Engineer: The target is bacterial uridine phosphorylase: MEHHILCKKNDIGKVVLLPGDPGRCKFIMDLMDESHLVSSNREFTTYTGKKDGVTVSCTSTGIGCPSASIAAEELINIGAKYLIRVGTCGSLQKDIGIGELIIVSGAVRGDGTSKEYVPIEYPAVASFEVVKALVEAAEAFNIKFHLGIVRTHDAFYIESPFAHGNYKERIKVWTDSNVLAVENESAAIFIVSSLRKVKAGALLVPAGNLITGIEASKEDVHTSIVNMIRVALKASKFLIKGR

The starting design is a 73-residue minibinder: MTPVARFSRAFRAYRAAHGPRNDLAYQLAFLREYVRRYPDADADLVTSLMLFHFGDDPRAERATRREIERLQR

Predicted starting complex, target first:
């Protein structure tokens, strides 16, 4: 039994969806044909469910790369083959609006956790097989998506008056470098997965846009999350059963 | 209860009462019952949930959107 997620071999499917929020695990599993709670401990809540004969699990990571790396490591120990982050983010591009889907190809390693695993030169990348499945799933549903690089960072409130330097200048580097969004977990999930030879990807939905200052309504977030989960589940079917 | 949980509960109850089917007439019959019960339901959310449970048919999507608009006007 794993120390934090409190799960063991045979408790999970080969594909595990990784939201940050435990409530999103329940949200996802309420959509399934059948599901059950495996365990809940701290920020780590794990469900296993089935949709159209395909078994998929969901484990919440909490916020931040330390907890996300714990979830990733422990899930890999008990047999996960695909780890797919399903989360929210802050858009860094004017033309990437609230609720629009982002398929992540790689993550700028702005976190401390991944630096303890491997030197900064090692890229945090999504697995091609997973990116392909996510793109094909989004296309199958005619869901608009953006594909590209995000930045993983630790400090959510970098605009604090006590934060070092000028946050607008720091953000401008990434906006000008065509980074699509900022978020808190992808780099660690990608690095752990690469080192453990497990496949990973990420789907994100902007809850806000840091360039325009626009923030999501509750209704927009719900619909966008349902569409994100539709894409994630269709991609999971492709990964488990093929096309 | 969240709107997603409410929809899922209604969907499961409808399938228990009428059997599992996936044809457009069945889909629209369920949709009409749901929107009548919850007239303030978010149309985009309901459409996404219909597509989740019944499949990704563009013809069904268009029929669903038209029917919600008709019922909520």
């Amino acid at each position: 039994m794993e120390h934090h997620i409190l799960c063991k071999k045979n408790d999970i499917g080969k594909v595990v969806l990784l939201p940050g929020d435990p409530g999103r695990c329940k949200f996802i599993m309420d959509l399934m044909d059948e599901s059950h709670l495996v365990s809940s401990n701290r920020e780590f809540t794990t469900y296993t469910g089935k949709k159209d004969g395909v078994t998929v699990s969901c484990t919440s990571t909490g916020i931040g790369c330390p907890s996300a790396s714990i979830a990733a490591e422990e899930l890999i120990n008990i047999g996960a083959k695909y780890l797919i982050r399903v989360g929210t983010c802050g858009s860094l591009q004017k033309d990437i609006g609230i609720g629009e889907l982002i398929i992540v190809s790689g993550a700028v390693r702005g976190d401390g956790t991944s630096k303890e695993y491997v030197p900064i030169e090692y890229p945090a990348v999504a697995s091609f097989e997973v990116v392909k499945a996510l793109v094909e799933a989004a296309e199958a549903f005619n869901i608009k998506f953006h594909l590209g690089i995000v930045r993983t960072h630790d400090a959510f409130y970098i605009e604090s008056p006590f934060a070092h330097g000028n946050y607008k200048e720091r953000i401008k580097v990434w906006t000008d470098s065509n980074v699509l969004a900022v978020e808190n977990e992808s780099a660690a999930i990608f690095i752990v997965s690469s080192l453990r030879k497990v496949k990973a990807g990420a789907l994100l939905v902007p809850a806000g846009n840091l360039i325009t200052g626009i923030e999501a309504s509750k209704e927009d977030v719900h619909t966008s999350i349902v569409n994100m989960i539709r894409v994630a589940l269709k991609a999971s079917k492709f990964l488990i059963k093929g096309r | 209860m969240t709107p997603v949980a409410r929809f899922s509960r209604a969907f499961r109850a409808y399938r228990a009462a009428h059997g599992p089917r996936n044809d457009l007439a069945y889909q629209l019959a369920f949709l009409r019952e749901y929107v009548r019960r919850y007239p303030d339901a978010d149309a985009d959310l309901v459409t996404s949930l219909m597509l989740f449970h019944f499949g990704d048919d563009p013809r069904a999507e268009r029929a669903t959107r038209r029917e919600i608009e008709r019922l909520q006007r």

Where do they meet?

Analyst: The binder's first and third helices lie against a largely helical site. The target offers a hydrophobic patch of Phe27, Leu31, Val226 and Leu233, bordered by Phe141 and polar residues such as Asp30, Glu219, His222 and Arg230. Every structure and binding outcome here is a computer prediction, not a measurement.

Engineer: What does p.Pro3Tyr/p.Asp42Glu do? Binder Pro3, in helix 1, rests on target His222, and loop residue Asp42 on target Glu219.

Analyst: It is a predicted loss, so the starting design remains the parent sequence. The variant has no reliable placement on the target, and neither mutation can be singled out.

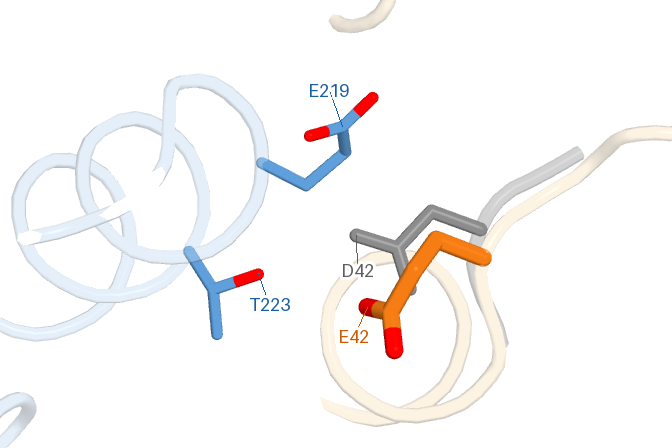
The p.Asp42Glu mutation, with the old side chain gray, the new one orange, and target Glu219 and Thr223 blue. These views use one predicted model apiece and draw its polar contacts as dashes; only those that persist from model to model count as bonds in the text.

Engineer: And p.Asp42His/p.Asp56Phe? These loop aspartates touch target Glu219 and Phe141, respectively.

Analyst: The pair is predicted to improve binding, and both carry forward. Each new residue keeps the same partner. His42 may relieve repulsion from the glutamate, while Phe56 offers Phe141 an aromatic neighbor, though this variant cannot separate their effects.

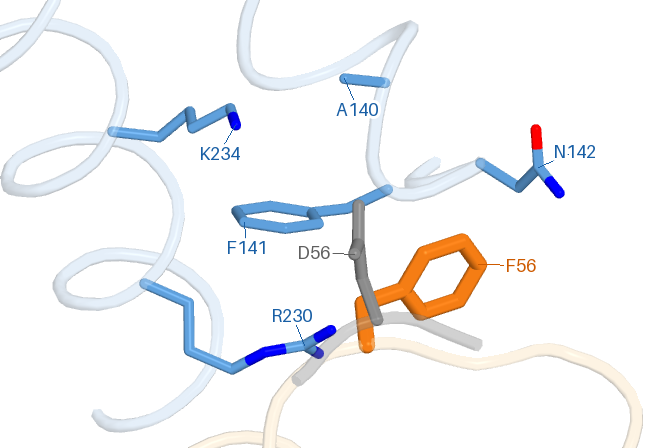
The p.Asp56Phe mutation beside target Ala140, Phe141, Asn142, Arg230 and Lys234.

Engineer: What about p.His42Met/p.Phe52Val? His42 meets target Glu219, and Phe52, in helix 3, nestles among target Leu31, Lys51, Arg230 and Leu233.

Analyst: This scores far below the parent sequence and is dropped. No dependable bound structure emerges. Valine is probably too short to span the surface the ring covers, but Met42 could also contribute.

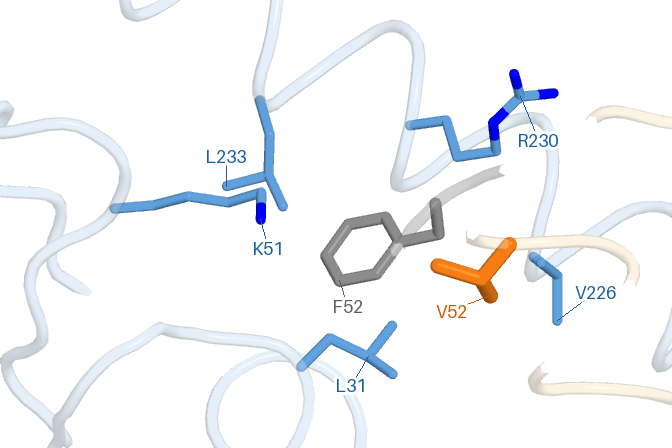
The p.Phe52Val mutation among target Leu31, Lys51, Val226, Arg230 and Leu233.

Engineer: In helix 3, Ser48 touches target Val226 and hydrogen-bonds to target Asn227. How does p.Ser48Ala fare?

Analyst: It brings a large predicted gain and is kept. Ala48 stays against Val226 without the hydrogen bond. Binder Val4 and Ala5 now reach target Asp30, and Phe52 reaches Val226, while binder Arg12 loses its bond to Asp30's backbone and Leu45 its packing against target Thr223. Alanine favors helices and suits a nonpolar neighbor, which may let the binder settle better.

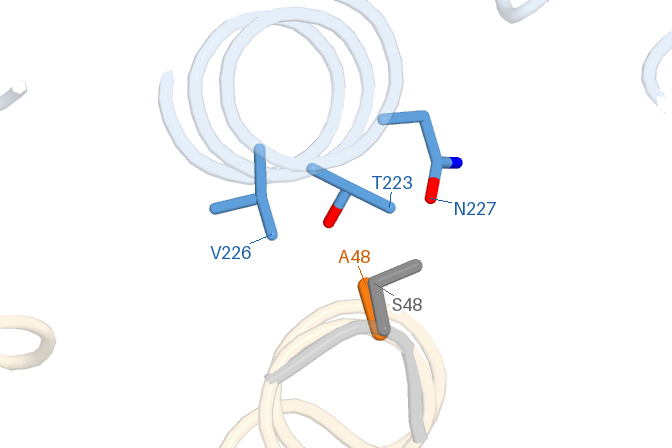
The p.Ser48Ala mutation facing target Thr223, Val226 and Asn227.

Engineer: Next is p.Ser8Lys/p.Leu45Phe. Ser8, in helix 1, hydrogen-bonds to target Asp30's backbone. Leu45, in helix 3, leans on target His222, and its backbone bonds to target Thr223.

Analyst: The predicted loss is large, and the parent sequence stands. Both side chains grow, but without a trustworthy placement, the contacts cannot explain the result.

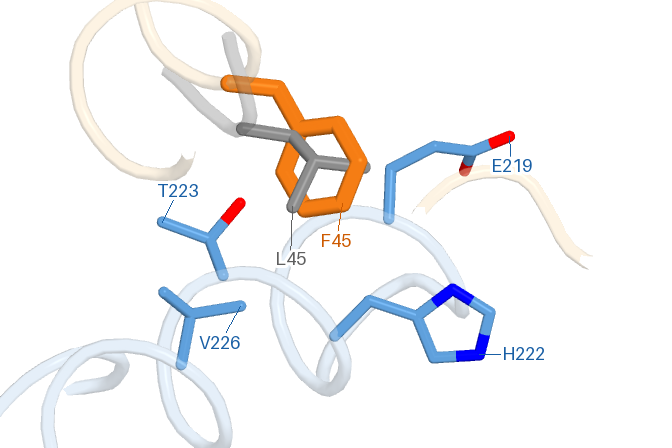
The p.Leu45Phe mutation laid onto the earlier design's pose, with target Glu219, His222, Thr223 and Val226.

Engineer: How about p.Asp44Glu/p.Leu45Gln? Asp44, in helix 3, sits near the like-charged target Asp220, and Leu45 still meets His222 and Thr223.

Analyst: It is predicted to diminish binding sharply, so neither stays. The bound arrangement is uncertain, though polar glutamine may be a poor substitute for leucine's hydrophobic packing.

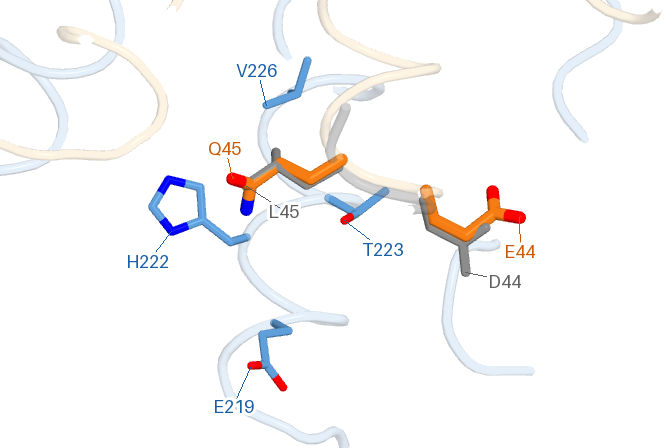
The p.Asp44Glu/p.Leu45Gln mutations near target Glu219, His222, Thr223 and Val226.

Engineer: And p.Ala5Asp/p.Asp44Glu? Ala5, in helix 1, touches target Asp30, while Asp44 remains near target Asp220.

Analyst: That scores below the parent sequence and is set aside. Glu44 only grazes target Thr223. Asp5 brings a negative charge close to Asp30, and binder Val4 loses its contact there, so repulsion is a plausible cause.

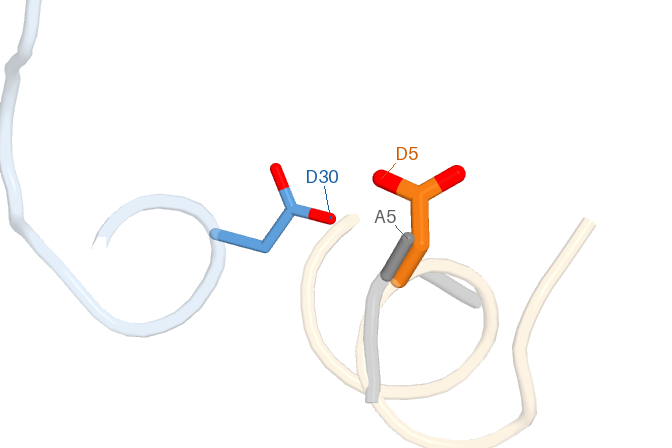
The p.Ala5Asp mutation next to target Asp30.

Engineer: What happens with p.Leu51Lys/p.Phe52Ala? In helix 3, binder Leu51 lies against target Arg230, and Phe52 against target Leu31, Lys51, Val226, Arg230 and Leu233.

Analyst: A large predicted loss leaves the parent sequence unchanged. The new contacts cannot be assigned reliably. Removing the ring and putting a positive charge near Arg230 could each be costly.

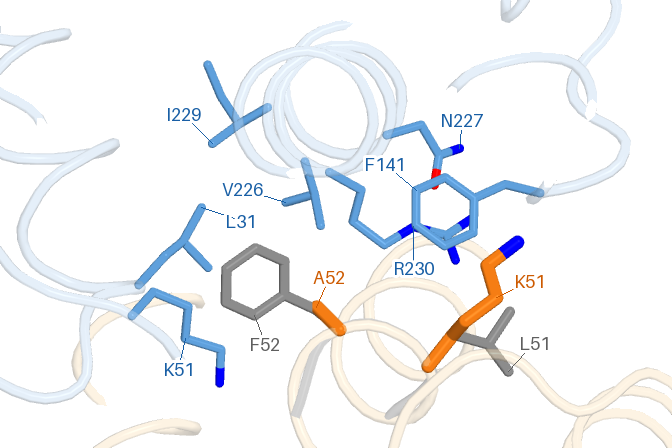
The p.Leu51Lys/p.Phe52Ala mutations laid onto the earlier design's pose, with target Leu31, Lys51, Phe141, Val226, Asn227, Ile229 and Arg230.

Engineer: Consider p.Ser8Lys/p.Arg12Lys/p.Glu33Arg/p.Leu45Phe. In helix 1, Ser8 and Arg12 bond to the target backbone at Asp30 and Met32. Glu33, in helix 2, has no stable partner, and Leu45 meets target His222 and Thr223.

Analyst: Together they are predicted to boost binding, and all four carry forward. Lys8 rests on Asp30 and bonds to the backbones of Asp30 and Met32, while Lys12 bonds to target Asp33's backbone. Phe45 keeps leucine's contacts and adds target Phe27 and Val226, apparently covering the hydrophobic patch more fully. Binder Phe52 gains a backbone bond to target Lys51, and Phe56 reaches target Ala140.

Without the other two mutations, p.Ser8Lys/p.Leu45Phe is a large predicted loss on this same parent sequence. Lys12, Arg33 or both therefore change its effect, although Arg33 has no lasting target contact.

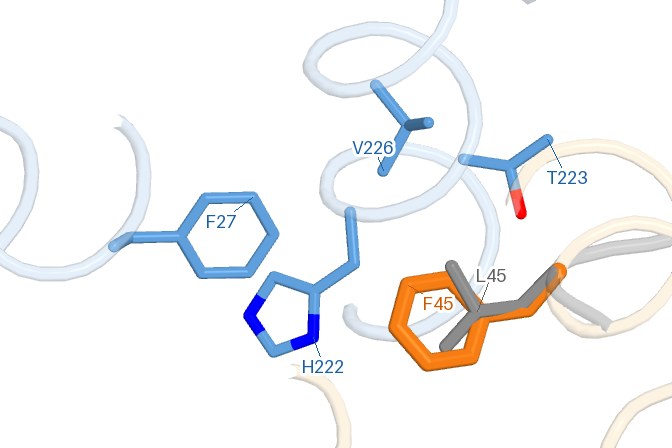
The p.Leu45Phe mutation with target Phe27, His222, Thr223 and Val226.

Engineer: What of p.Phe45Leu/p.Phe52Val? Phe45 covers target Phe27, His222 and Val226, and Phe52 spans the patch around target Leu31 and Leu233.

Analyst: This is predicted to impair binding severely, so both rings stay. Leu45 loses Phe27 and Val226, and Val52 packs only against target Leu31 and Arg230. Binder Lys8 and Lys12 each lose a hydrogen bond too. The smaller side chains seem to leave the patch underfilled.

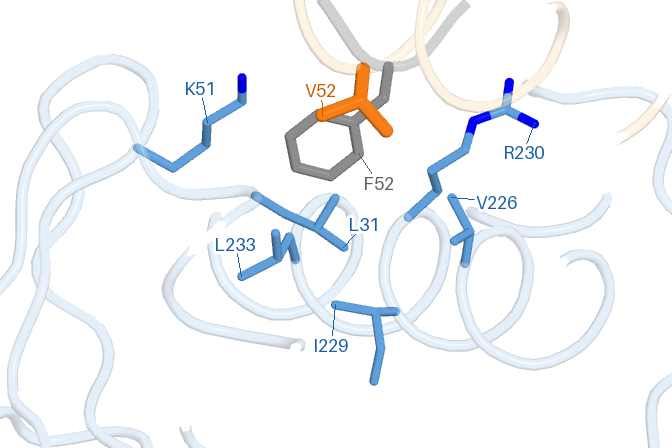
The p.Phe52Val mutation with target Leu31, Lys51, Val226, Ile229, Arg230 and Leu233.

Engineer: Leu49, in helix 3, touches target Val226. What does p.Leu49Thr do?

Analyst: It scores far below the parent sequence and is discarded. No convincing complex is predicted. Threonine is shorter, more polar and less suited to helices, so it may disrupt the contact or the helix itself.

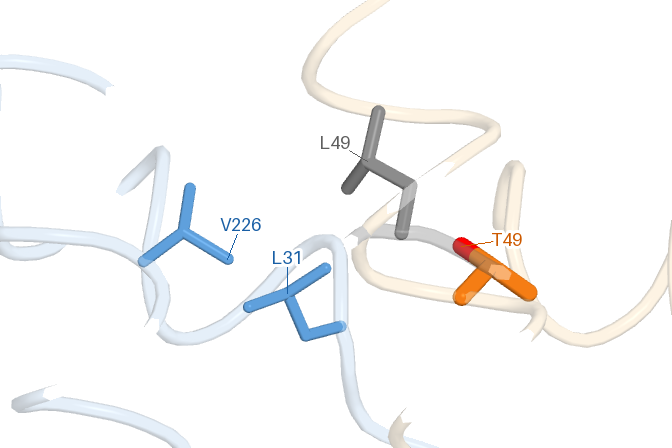
The p.Leu49Thr mutation near target Leu31 and Val226.

Engineer: And p.Ala48Pro/p.Leu49Trp/p.Phe52Leu/p.Phe56Glu? Ala48 and Leu49 meet target Val226, Phe52 covers the hydrophobic patch, and Phe56 touches target Ala140, Phe141 and Asn142.

Analyst: The result is a large predicted loss, and none is kept. The binder shifts, bringing Pro48 and Trp49 onto target Leu31. Leu52 lacks the Val226 contact, and Glu56 forms a salt bridge with target Lys234. Binder Val4 leaves target Phe27 and Leu31. Proline may distort helix 3 and tryptophan may crowd it, but their effects are entangled with the others.

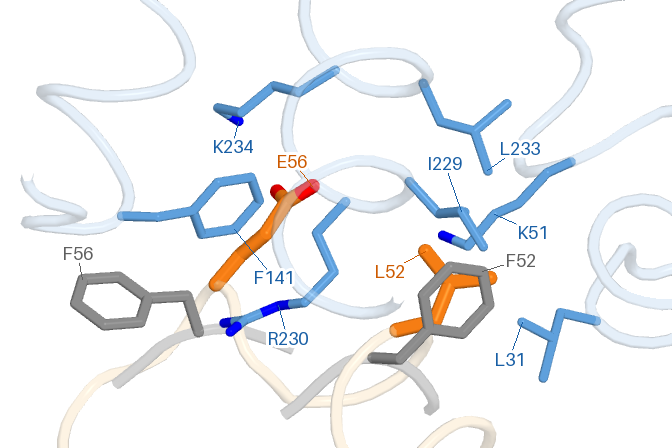
The p.Phe52Leu/p.Phe56Glu mutations with target Leu31, Lys51, Phe141, Ile229, Arg230, Leu233 and Lys234.

Engineer: How does p.Phe56Asp fare, replacing the loop's ring against target Ala140, Phe141 and Asn142?

Analyst: It is predicted to diminish binding, so Phe56 stays. Asp56 retains Phe141 and makes a salt bridge with target Arg230, but loses Ala140 and Asn142. Broad packing appears to be worth more here than the charge pair.

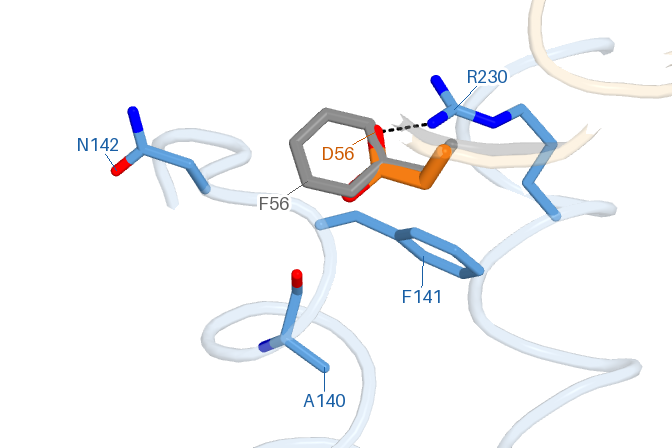
The p.Phe56Asp mutation beside target Ala140, Phe141, Asn142 and Arg230.

Engineer: What about p.Thr2Ser/p.Thr47Ile? Thr2, in the opening loop, just brushes target Asp30, and Thr47, in helix 3, has no consistent target contact.

Analyst: That is a predicted gain, and both join the parent sequence. Ser2 hydrogen-bonds to Asp30, while Ile47 still lacks a steady partner. The new bond may explain it, although isoleucine could also stabilize the helix.

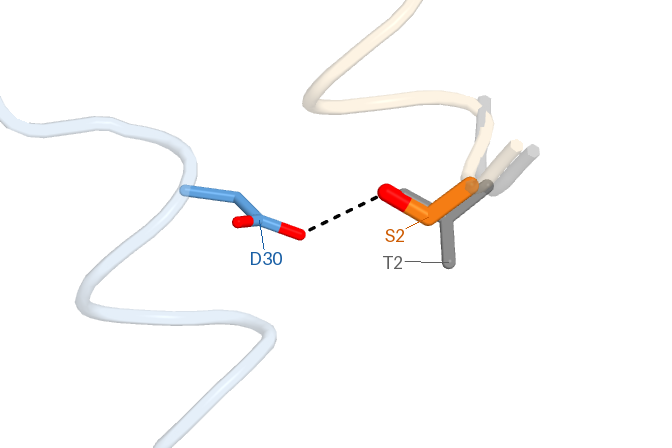
The p.Thr2Ser mutation next to target Asp30.

Engineer: And p.Asp44Val/p.Leu51Val? Asp44 now skims target Thr223, and binder Leu51 rests on target Arg230.

Analyst: It scores far below the parent sequence and is not retained. Val44 packs against Thr223 and Val51 still meets Arg230, so the contacts do not explain the loss. Two beta-branched residues might destabilize helix 3.

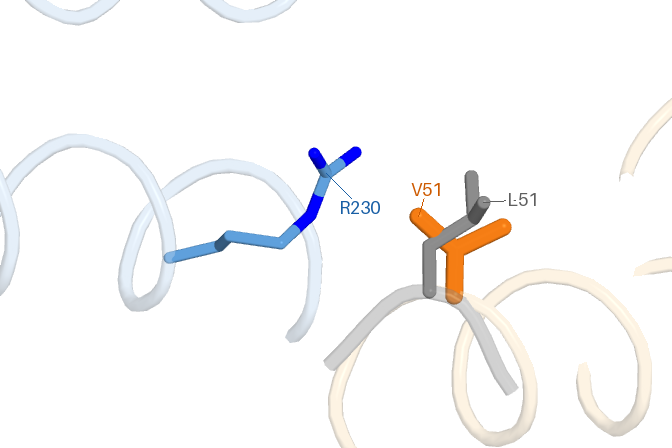
The p.Leu51Val mutation beside target Arg230.

Engineer: Which design comes out best overall?

Analyst: The one carrying p.Thr2Ser/p.Ser8Lys/p.Arg12Lys/p.Glu33Arg/p.Asp42His/p.Leu45Phe/p.Thr47Ile/p.Ser48Ala/p.Asp56Phe. It shows a large predicted gain over the start, with a confidently modelled interface. Its sequence is: MSPVARFKRAFKAYRAAHGPRNDLAYQLAFLRRYVRRYPDAHADFVIALMLFHFGFDPRAERATRREIERLQR

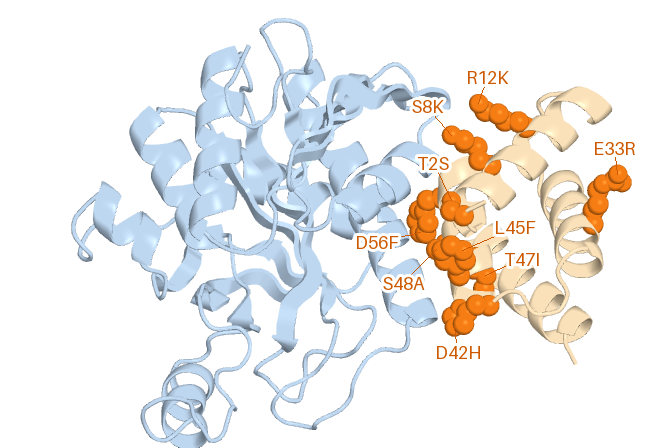
The final complex, with the target pale blue, the binder pale orange, and side chains that differ from the start as orange spheres.

Engineer: So what does this target want from a binder?

Analyst: The predictions favor a nonpolar face on helix 3, with aromatic Phe45 and Phe52 over the hydrophobic patch, small Ala48 and larger Leu49 against target Val226, and Leu51 along target Arg230. Loop residue Phe56 extends that face to target Phe141. Single mutations support Ala48, Leu49 and Phe56, while the rest depend on combined changes, and Phe45's value varies with its context.

At the rim, the predictions favor hydrogen-bond donors, namely binder Ser2, Lys8 and Lys12, facing target Asp30 and the backbone through Asp33, with His42 beside target Glu219. They disfavor acids at binder positions 5 and 56, smaller side chains at 52, polar ones at 45, 48 or 49, and variants that put proline or extra valines into helix 3.